The target was the DUF4911 domain-containing protein from Desulfocapsaceae, possibly a single domain of it.

Target sequence: MAVLKTQYLRISKDKFHYLKFILEGYDNLAILSSFDNNGVVVLRYPDGLSRELFELLESIAVDIGPGF

Starting nanobody, numbered sequentially along the chain: QVQLQESGGGLVQAGGSLRLSCAASGGTVSRYVMGWFRQAPGKEREFVAASEWGDLSPYYADSVRGRFTISRDNAKNTVYLEMNSLKPEDTAVYYCAASRIPFVILLNEDGYAFWGQGTQVTVSS

Predicted starting complex, target first:
Amino acid sequence: MAVLKTQYLRISKDKFHYLKFILEGYDNLAILSSFDNNGVVVLRYPDGLSRELFELLESIAVDIGPGF
Amino acid sequence: QVQLQESGGGLVQAGGSLRLSCAASGGTVSRYVMGWFRQAPGKEREFVAASEWGDLSPYYADSVRGRFTISRDNAKNTVYLEMNSLKPEDTAVYYCAASRIPFVILLNEDGYAFWGQGTQVTVSS
Repeated sequence: MAVLKTQYLRISKDKFHYLKFILEGYDNLAILSSFDNNGVVVLRYPDGLSRELFELLESIAVDIGPGF
Repeated sequence: QVQLQESGGGLVQAGGSLRLSCAASGGTVSRYVMGWFRQAPGKEREFVAASEWGDLSPYYADSVRGRFTISRDNAKNTVYLEMNSLKPEDTAVYYCAASRIPFVILLNEDGYAFWGQGTQVTVSS
């Protein structure tokens, strides 16, 4: 049984679908489970994939951050 | 490798104010998302506030929004947390942290690679 972790992050409000598309291309490495008016998204992912998730986030951060 | 050192903690009465400082060395704060976390006795470390590289859009935990302000002084390579209208519930060890992931504010401690040693804030009734 995989232990699921939750990551909360604030991204640019207009990048939700972009992030979802990227995650789908990575075999749903993490699942987007909510999105709010402040740009806060909730990612749920297996604990064993934390490194992969944070490496992906680092690689796309400039494209999803609010200060573009 | 950036090294972080918090200061400015202390004892303050409810309703009072305090400013925490986080001095960085070995790296520049302007290249990191900088955050503040806190840990009360017996509790998990929780997010307080963070700012991205440009200080354009800081984010605050709901419990401190409107009372706390995060800011930077790049010339002094220092990040601040200005705490106003302090409550006993704000009593905790406050930690400064830095994330390599730019522009994106992480609200959990996971993803923050660099941490200070903490400074104690105690708010008495």

All structures and binding effects described here were predicted by computation, and none was measured.

The first variant made the replacements T28S, V104F and A113S in the nanobody. Val104, in CDR3, had nestled against the target's Leu9, Ala61 and Ile64, while Thr28 in CDR1 and Ala113 in CDR3 had no lasting contact. Predicted affinity was lower, so the starting design remained the current lead. The variant could not be placed reliably on the target. Phenylalanine may have been too bulky for valine's hydrophobic niche, although that replacement was not tested alone.

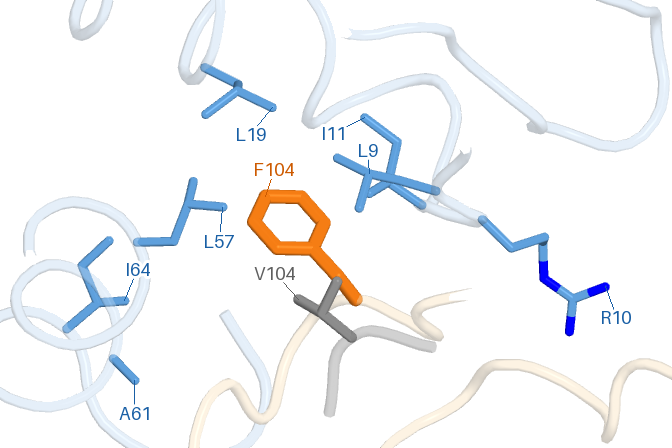
V104F beside target Leu9, Ala61 and Ile64, with the old side chain gray, the new one orange and target residues blue. Throughout, dashed lines are the polar contacts of just the one model drawn; some don't hold up in repeat predictions, and the text doesn't count them.

Next came P102L, L106F, N108A and G111R, all in CDR3. Asn108 had hydrogen-bonded to target Gln7 and the backbone of Thr6 and Tyr8, and Pro102 had rested on target Ala61. Leu106 and Gly111 only grazed the surface. The calculation strongly disfavored this set and gave no dependable complex. Alanine's side chain cannot form hydrogen bonds, which made N108A one plausible cause.

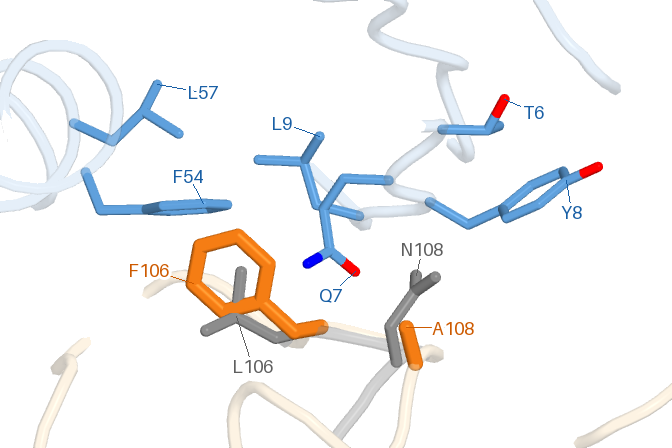
N108A and L106F near target Thr6, Gln7, Tyr8 and Leu9.

I101V was then paired with N108V. The binder's Ile101 had lain against Phe54, Leu57 and Glu58 on a target helix, while Asn108 bonded to the target strand. The predicted effect was strongly negative, and the binding geometry was uncertain. Valine would offer less reach at the first position and no polar side-chain group at the second, and either loss could have mattered.

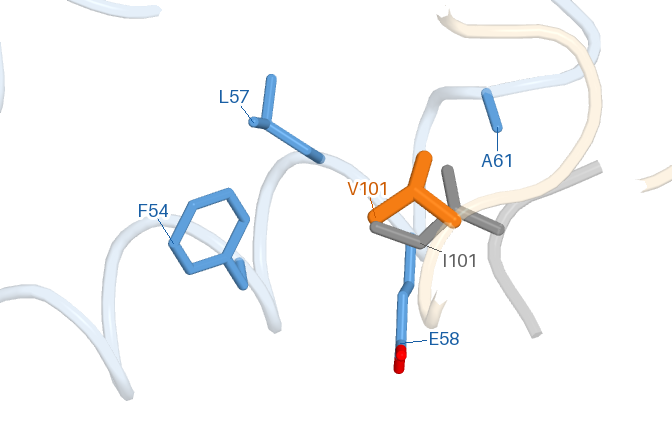
I101V beside target Phe54, Leu57 and Glu58.

The fourth variant combined S57Y, F103K and D110R. Ser57, in CDR2, had hydrogen-bonded to target Arg10. In CDR3, Phe103 had touched target Val62, and Asp110 had formed a salt bridge with target Lys5 while leaning on Phe54. The combination was predicted to strengthen binding and became the current lead.

Tyr57 kept the backbone bond to Arg10 and reached target Pro66 and Gly67. Lys103 lay along target Val62 and Gly65 and hydrogen-bonded to the Pro66 backbone. Arg110 stayed against Phe54 but now formed a salt bridge with target Asp47 and hydrogen bonds with Tyr45 and Ser50. Lysine and arginine can pack with their stems while bonding through their tips, which may have suited these mixed surfaces.

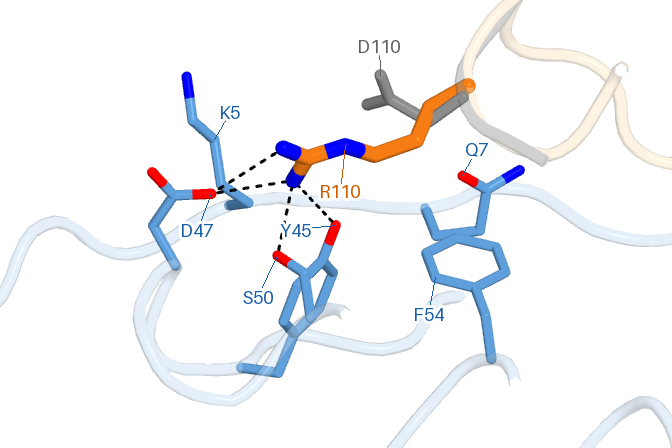
D110R among target Lys5, Tyr45, Asp47, Ser50 and Phe54.

That design received I101L, V104T and R110Y. Ile101 had contacted target Glu58, Val104 had sat among target Leu9, Ile11, Ala61 and Ile64, and Arg110 had held the polar network around target Asp47. Predicted affinity was much lower, and no trustworthy complex emerged. Threonine would bring a hydroxyl into hydrophobic surroundings and tyrosine could not keep the salt bridge, so both were possible liabilities.

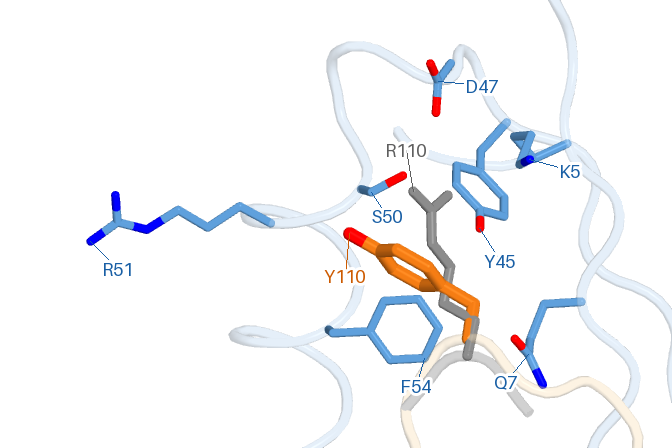
R110Y near target Tyr45, Asp47, Ser50 and Phe54.

The sixth variant carried W53H, L56H and Y57S in CDR2, together with I101M. Leu56 had rested on target Phe68, which Trp53 only brushed. Tyr57 had covered target Pro66 and Gly67, and Ile101 had met target Glu58. The calculation favored the variant, and it became the current lead.

Neither histidine made a persistent contact in this model. The restored Ser57 regained its additional hydrogen bond to target Arg10, and Met101 reached target Leu57 as well as Glu58. Nearby, the binder's Pro102 and Lys103 gained packing against target Val62 and Pro66, respectively. Flexible methionine may have helped CDR3 settle against the helix, but its contribution could not be separated from the CDR2 changes.

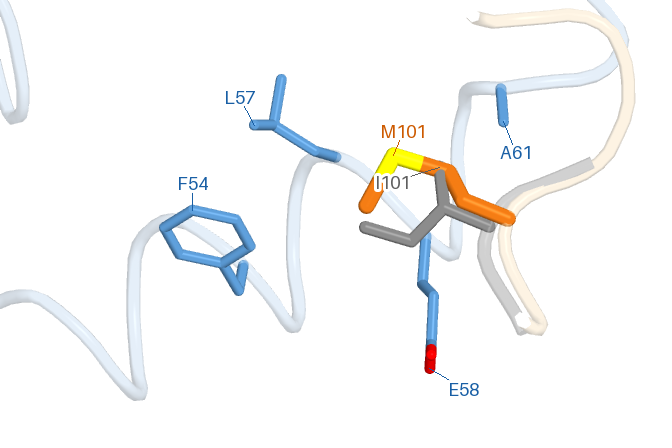
I101M beside target Phe54, Leu57, Glu58 and Ala61.

E52S, Y59W and V104A followed. In CDR2, Glu52 had no stable partner and Tyr59 had lain against target Arg10 and Val40, while Val104 occupied its hydrophobic niche. These replacements were predicted to weaken binding greatly, and the complex could not be modelled with confidence. Alanine may have left the niche underfilled, or tryptophan may have crowded the target strand.

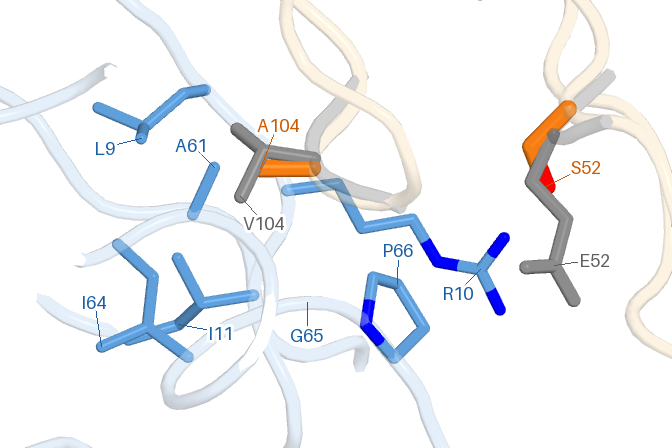
V104A and E52S with target Leu9, Arg10, Ile11, Ala61 and Ile64.

Another variant introduced S57K, I105W, L107G and G111F. The binder's Ile105 and Leu107 had paired backbone to backbone with target Arg10 and Tyr8, as neighboring β-strands do, and also packed against them. Ser57 had bonded to the same arginine, and Gly111 had skimmed target Phe54. The variant was heavily disfavored by the calculation, with no reliable placement. Glycine would remove side-chain packing and could loosen the paired strand, while lysine would put a positive charge beside Arg10.

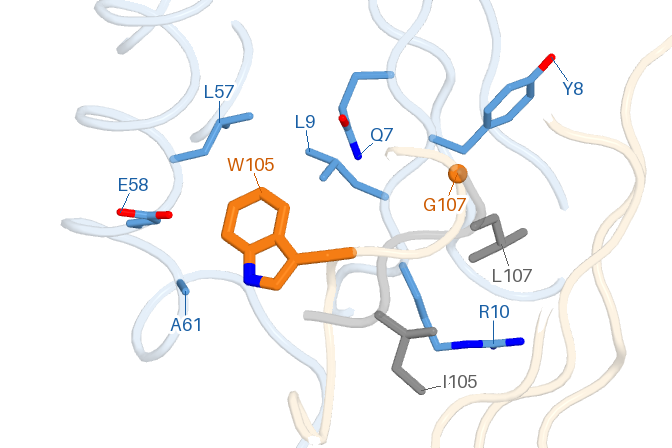
I105W and L107G along target Gln7, Tyr8, Leu9 and Arg10.

The ninth variant made S57D and Y59F, where serine had hydrogen-bonded to target Arg10 and tyrosine had contacted target Arg10 and Val40. Predicted affinity was essentially unchanged, and the current lead was kept. Phe59 preserved the packing, suggesting that the tyrosine hydroxyl was dispensable. Asp57 retained the backbone bond and formed a salt bridge with Arg10. The cost of stripping water from the charges may have offset their attraction.

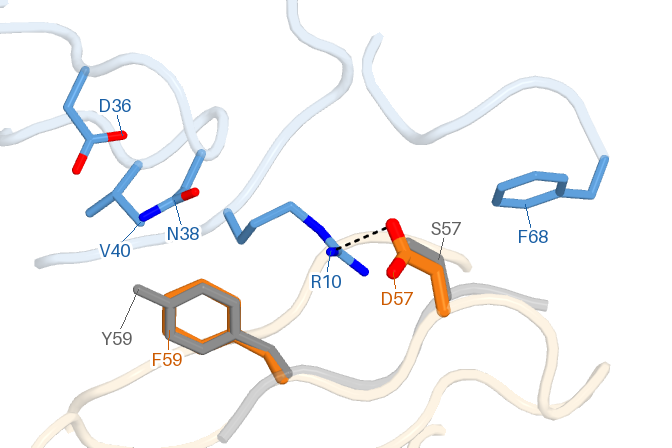
Y59F and S57D near target Arg10 and Val40.

V104P, L106M, L107V and R110K were then applied together. Val104 had filled its niche, Leu106 had made only glancing contacts, Leu107 had touched target Tyr8 and Val40, and Arg110 had engaged target Asp47, Ser50 and Phe54. The predicted effect was large and negative, and no clear binding arrangement was found. Proline restricts the backbone and may have distorted the approach to the paired strand, though the other replacements could also have contributed.

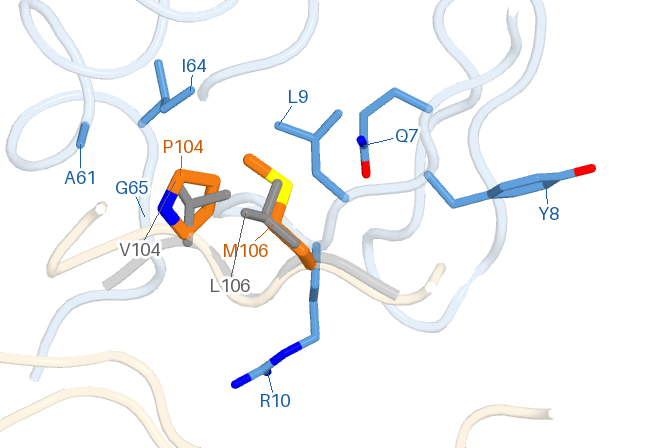
V104P and L106M with target Tyr8, Leu9, Ala61 and Ile64.

M101I, K103F and R110D returned three CDR3 positions to their starting residues. Met101 had contacted target Leu57 and Glu58, Lys103 had stretched over target Val62, Gly65 and Pro66, and Arg110 had paired with target Asp47. Predicted affinity was far lower than for the current lead.

Ile101 added contact with target Phe54, Phe103 sat on target Ala61 and Val62, and Asp110 returned to target Lys5. The binder's Leu106 gained packing with target Leu9, while Pro102 lost its contact with Val62. The interface thus remained well populated, yet the result supported methionine, lysine and arginine as a group, perhaps because of their longer reach.

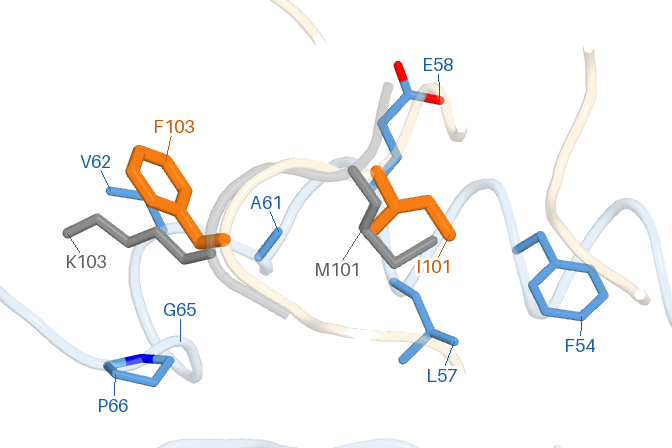
K103F and M101I beside target Leu57, Glu58, Val62 and Pro66.

The twelfth variant contained V104Y, I105F and N108L. Val104 had faced the target's hydrophobic patch around Leu9, Ile105 had lain against target Arg10, and Asn108 had bonded to target Thr6, Gln7 and Tyr8. The set was predicted to weaken binding sharply and yielded no dependable structure. A large ring at position 104 and a nonpolar side chain at 108 echoed earlier losses, suggesting crowding and missing hydrogen bonds.

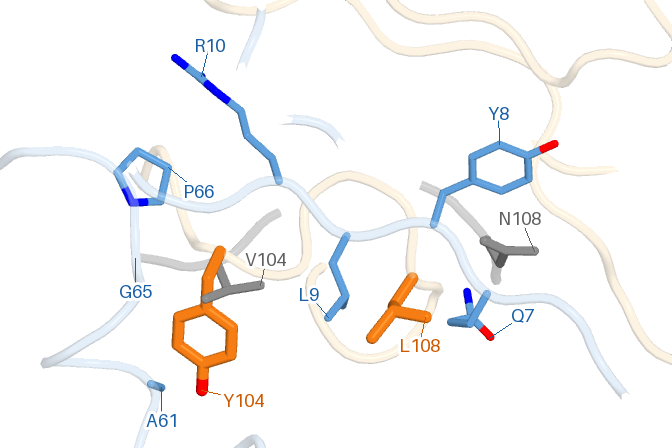
V104Y and N108L near target Gln7, Tyr8, Leu9 and Ala61.

Y59L and L106N came next. Tyr59 had rested on target Arg10 and Val40, whereas Leu106 had merely brushed target Gln7, Tyr8, Leu9 and Phe54. The predicted effect was positive, and this variant became the current lead.

Leu59 kept the Arg10 contact but gave up Val40. Asn106 hydrogen-bonded to Gln7 and packed against Leu9. Target Gln7 also gained a backbone hydrogen bond with the binder's Arg110 and lost its bond to Asn108. Giving a loosely engaged position a polar partner plausibly helped, although neither replacement was examined alone.

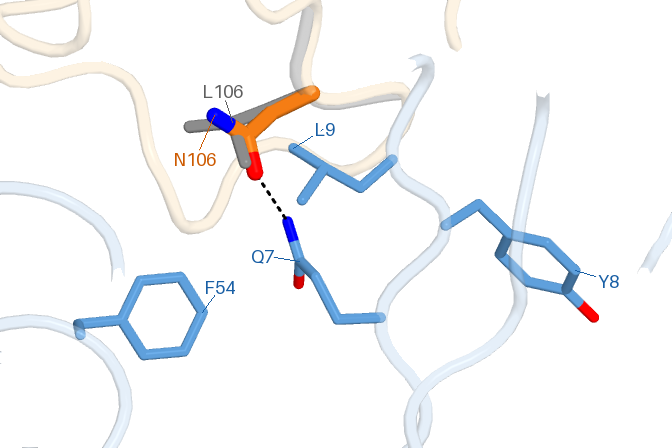
L106N beside target Gln7, Tyr8, Leu9 and Phe54.

On this background, S57G, K103L, V104T and I105V were combined. Ser57 and Ile105 had both held target Arg10, Lys103 had bonded to the backbone of target Pro66, and Val104 had contacted target Leu9, Ala61 and Ile64. The calculation strongly disfavored the variant and left its placement uncertain. Glycine and leucine would remove side-chain hydrogen bonding, and threonine may again have been too polar for position 104.

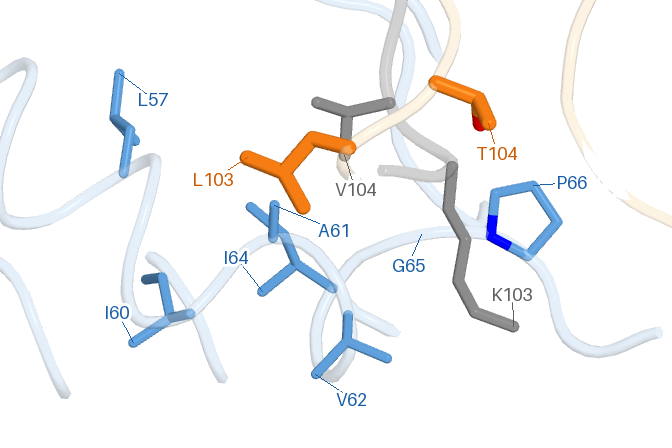
K103L and V104T, superimposed on the earlier design's pose, near target Ala61, Val62, Ile64 and Pro66.

The following variant made L107N, N108Y and R110K. Leu107 had packed against target Tyr8, Leu9 and Val40, Asn108 had bonded to the target backbone at Thr6 and Tyr8, and Arg110 had contacted target Gln7 and Phe54. Predicted affinity was much lower. With no reliable complex to inspect, likely explanations included lost hydrophobic packing at 107 and a ring unable to reproduce asparagine's bonds at 108.

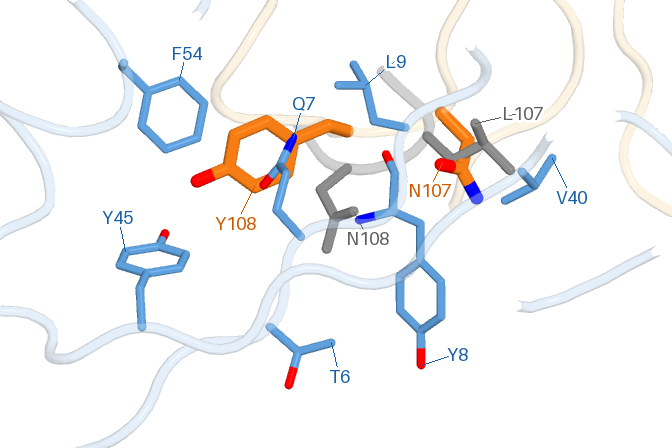
N108Y and L107N, overlaid on the earlier design's pose, with target Thr6, Gln7, Tyr8 and Val40.

S57D, P102M and N108S were tried together. Ser57 had bonded to target Arg10, Pro102 had sat against target Ala61 and Val62, and Asn108 had gripped the target backbone. The predicted effect was strongly negative. Asp57 again formed a salt bridge, but Met102 scarcely met the helix, and Ser108 bonded to target Gln7 instead of the Thr6 and Tyr8 backbone. The binder's Leu107 also lost target Val40, and Arg110 lost its bond to Gln7. Since S57D had appeared in a neutral variant, the other two replacements were the likelier causes.

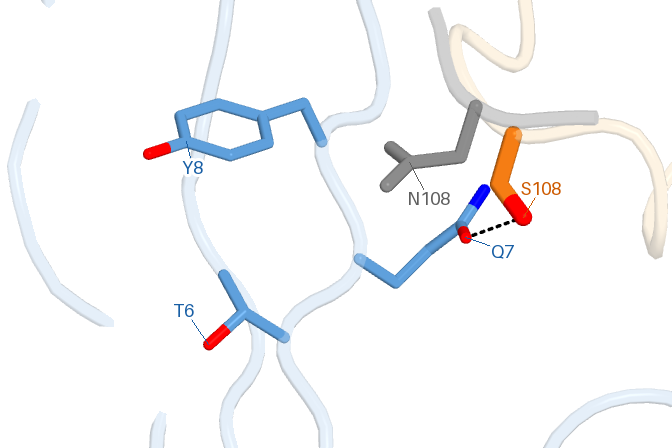
N108S beside target Thr6, Gln7 and Tyr8.

The seventeenth variant carried E52P, S57R and N108D. Glu52 had only grazed target Phe68, Ser57 had bonded to target Arg10, and Asn108 to the backbone of target Thr6 and Tyr8. It was predicted to weaken binding greatly. Pro52 made little contact, and Arg57 kept only the backbone bond to Arg10. Asp108 still touched target Gln7 but lost the backbone bonds, and Arg110's bond to Gln7 disappeared. Aspartate resembles asparagine in shape but lacks its hydrogen-bond donor, which may explain the loss, along with repulsion between binder Arg57 and target Arg10.

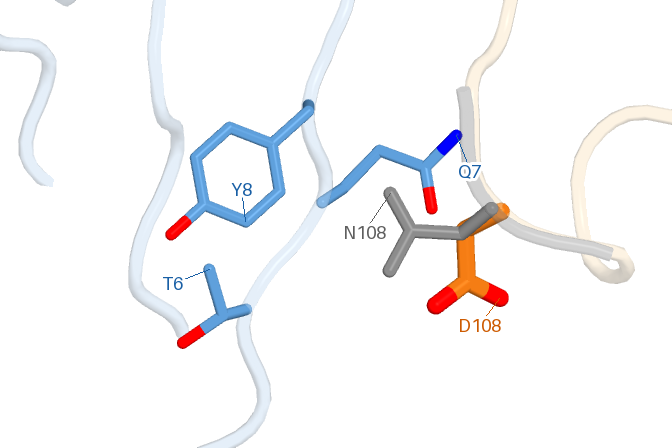
N108D beside target Thr6, Gln7 and Tyr8.

The best design overall was the thirteenth variant, which differed from the start by W53H, L56H, Y59L, I101M, F103K, L106N and D110R. Its predicted affinity was far higher than the starting nanobody's, and its interface was modelled with confidence. In that model, His56 touched target Phe68, and Met101 spanned target Phe54, Leu57, Glu58 and Ala61.

Final sequence: QVQLQESGGGLVQAGGSLRLSCAASGGTVSRYVMGWFRQAPGKEREFVAASEHGDHSPLYADSVRGRFTISRDNAKNTVYLEMNSLKPEDTAVYYCAASRMPKVINLNERGYAFWGQGTQVTVSS

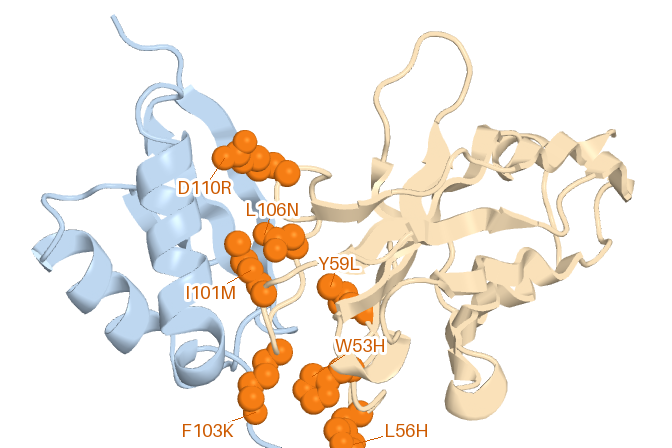
The final complex, with the target pale blue, the binder pale orange and side chains that differ from the start as orange spheres.

For this target, the predictions favored a CDR3 that paired with the exposed strand through Ile105 and Leu107, placed a compact hydrophobic Val104 between strand and helix, and offered the Asn108 amide to the target backbone. Along the helix, they favored flexible Met101, Pro102 and the long, basic Lys103 and Arg110. Polar Asn106 suited target Gln7, while target Arg10 accepted serine or aspartate at binder position 57 and leucine, phenylalanine or tyrosine at 59. These preferences were inferred from combined replacements. The calculations disfavored every variant that replaced the binder's Val104, Ile105, Leu107, Asn108 or Pro102, removed Arg110, or put a positive charge at position 57.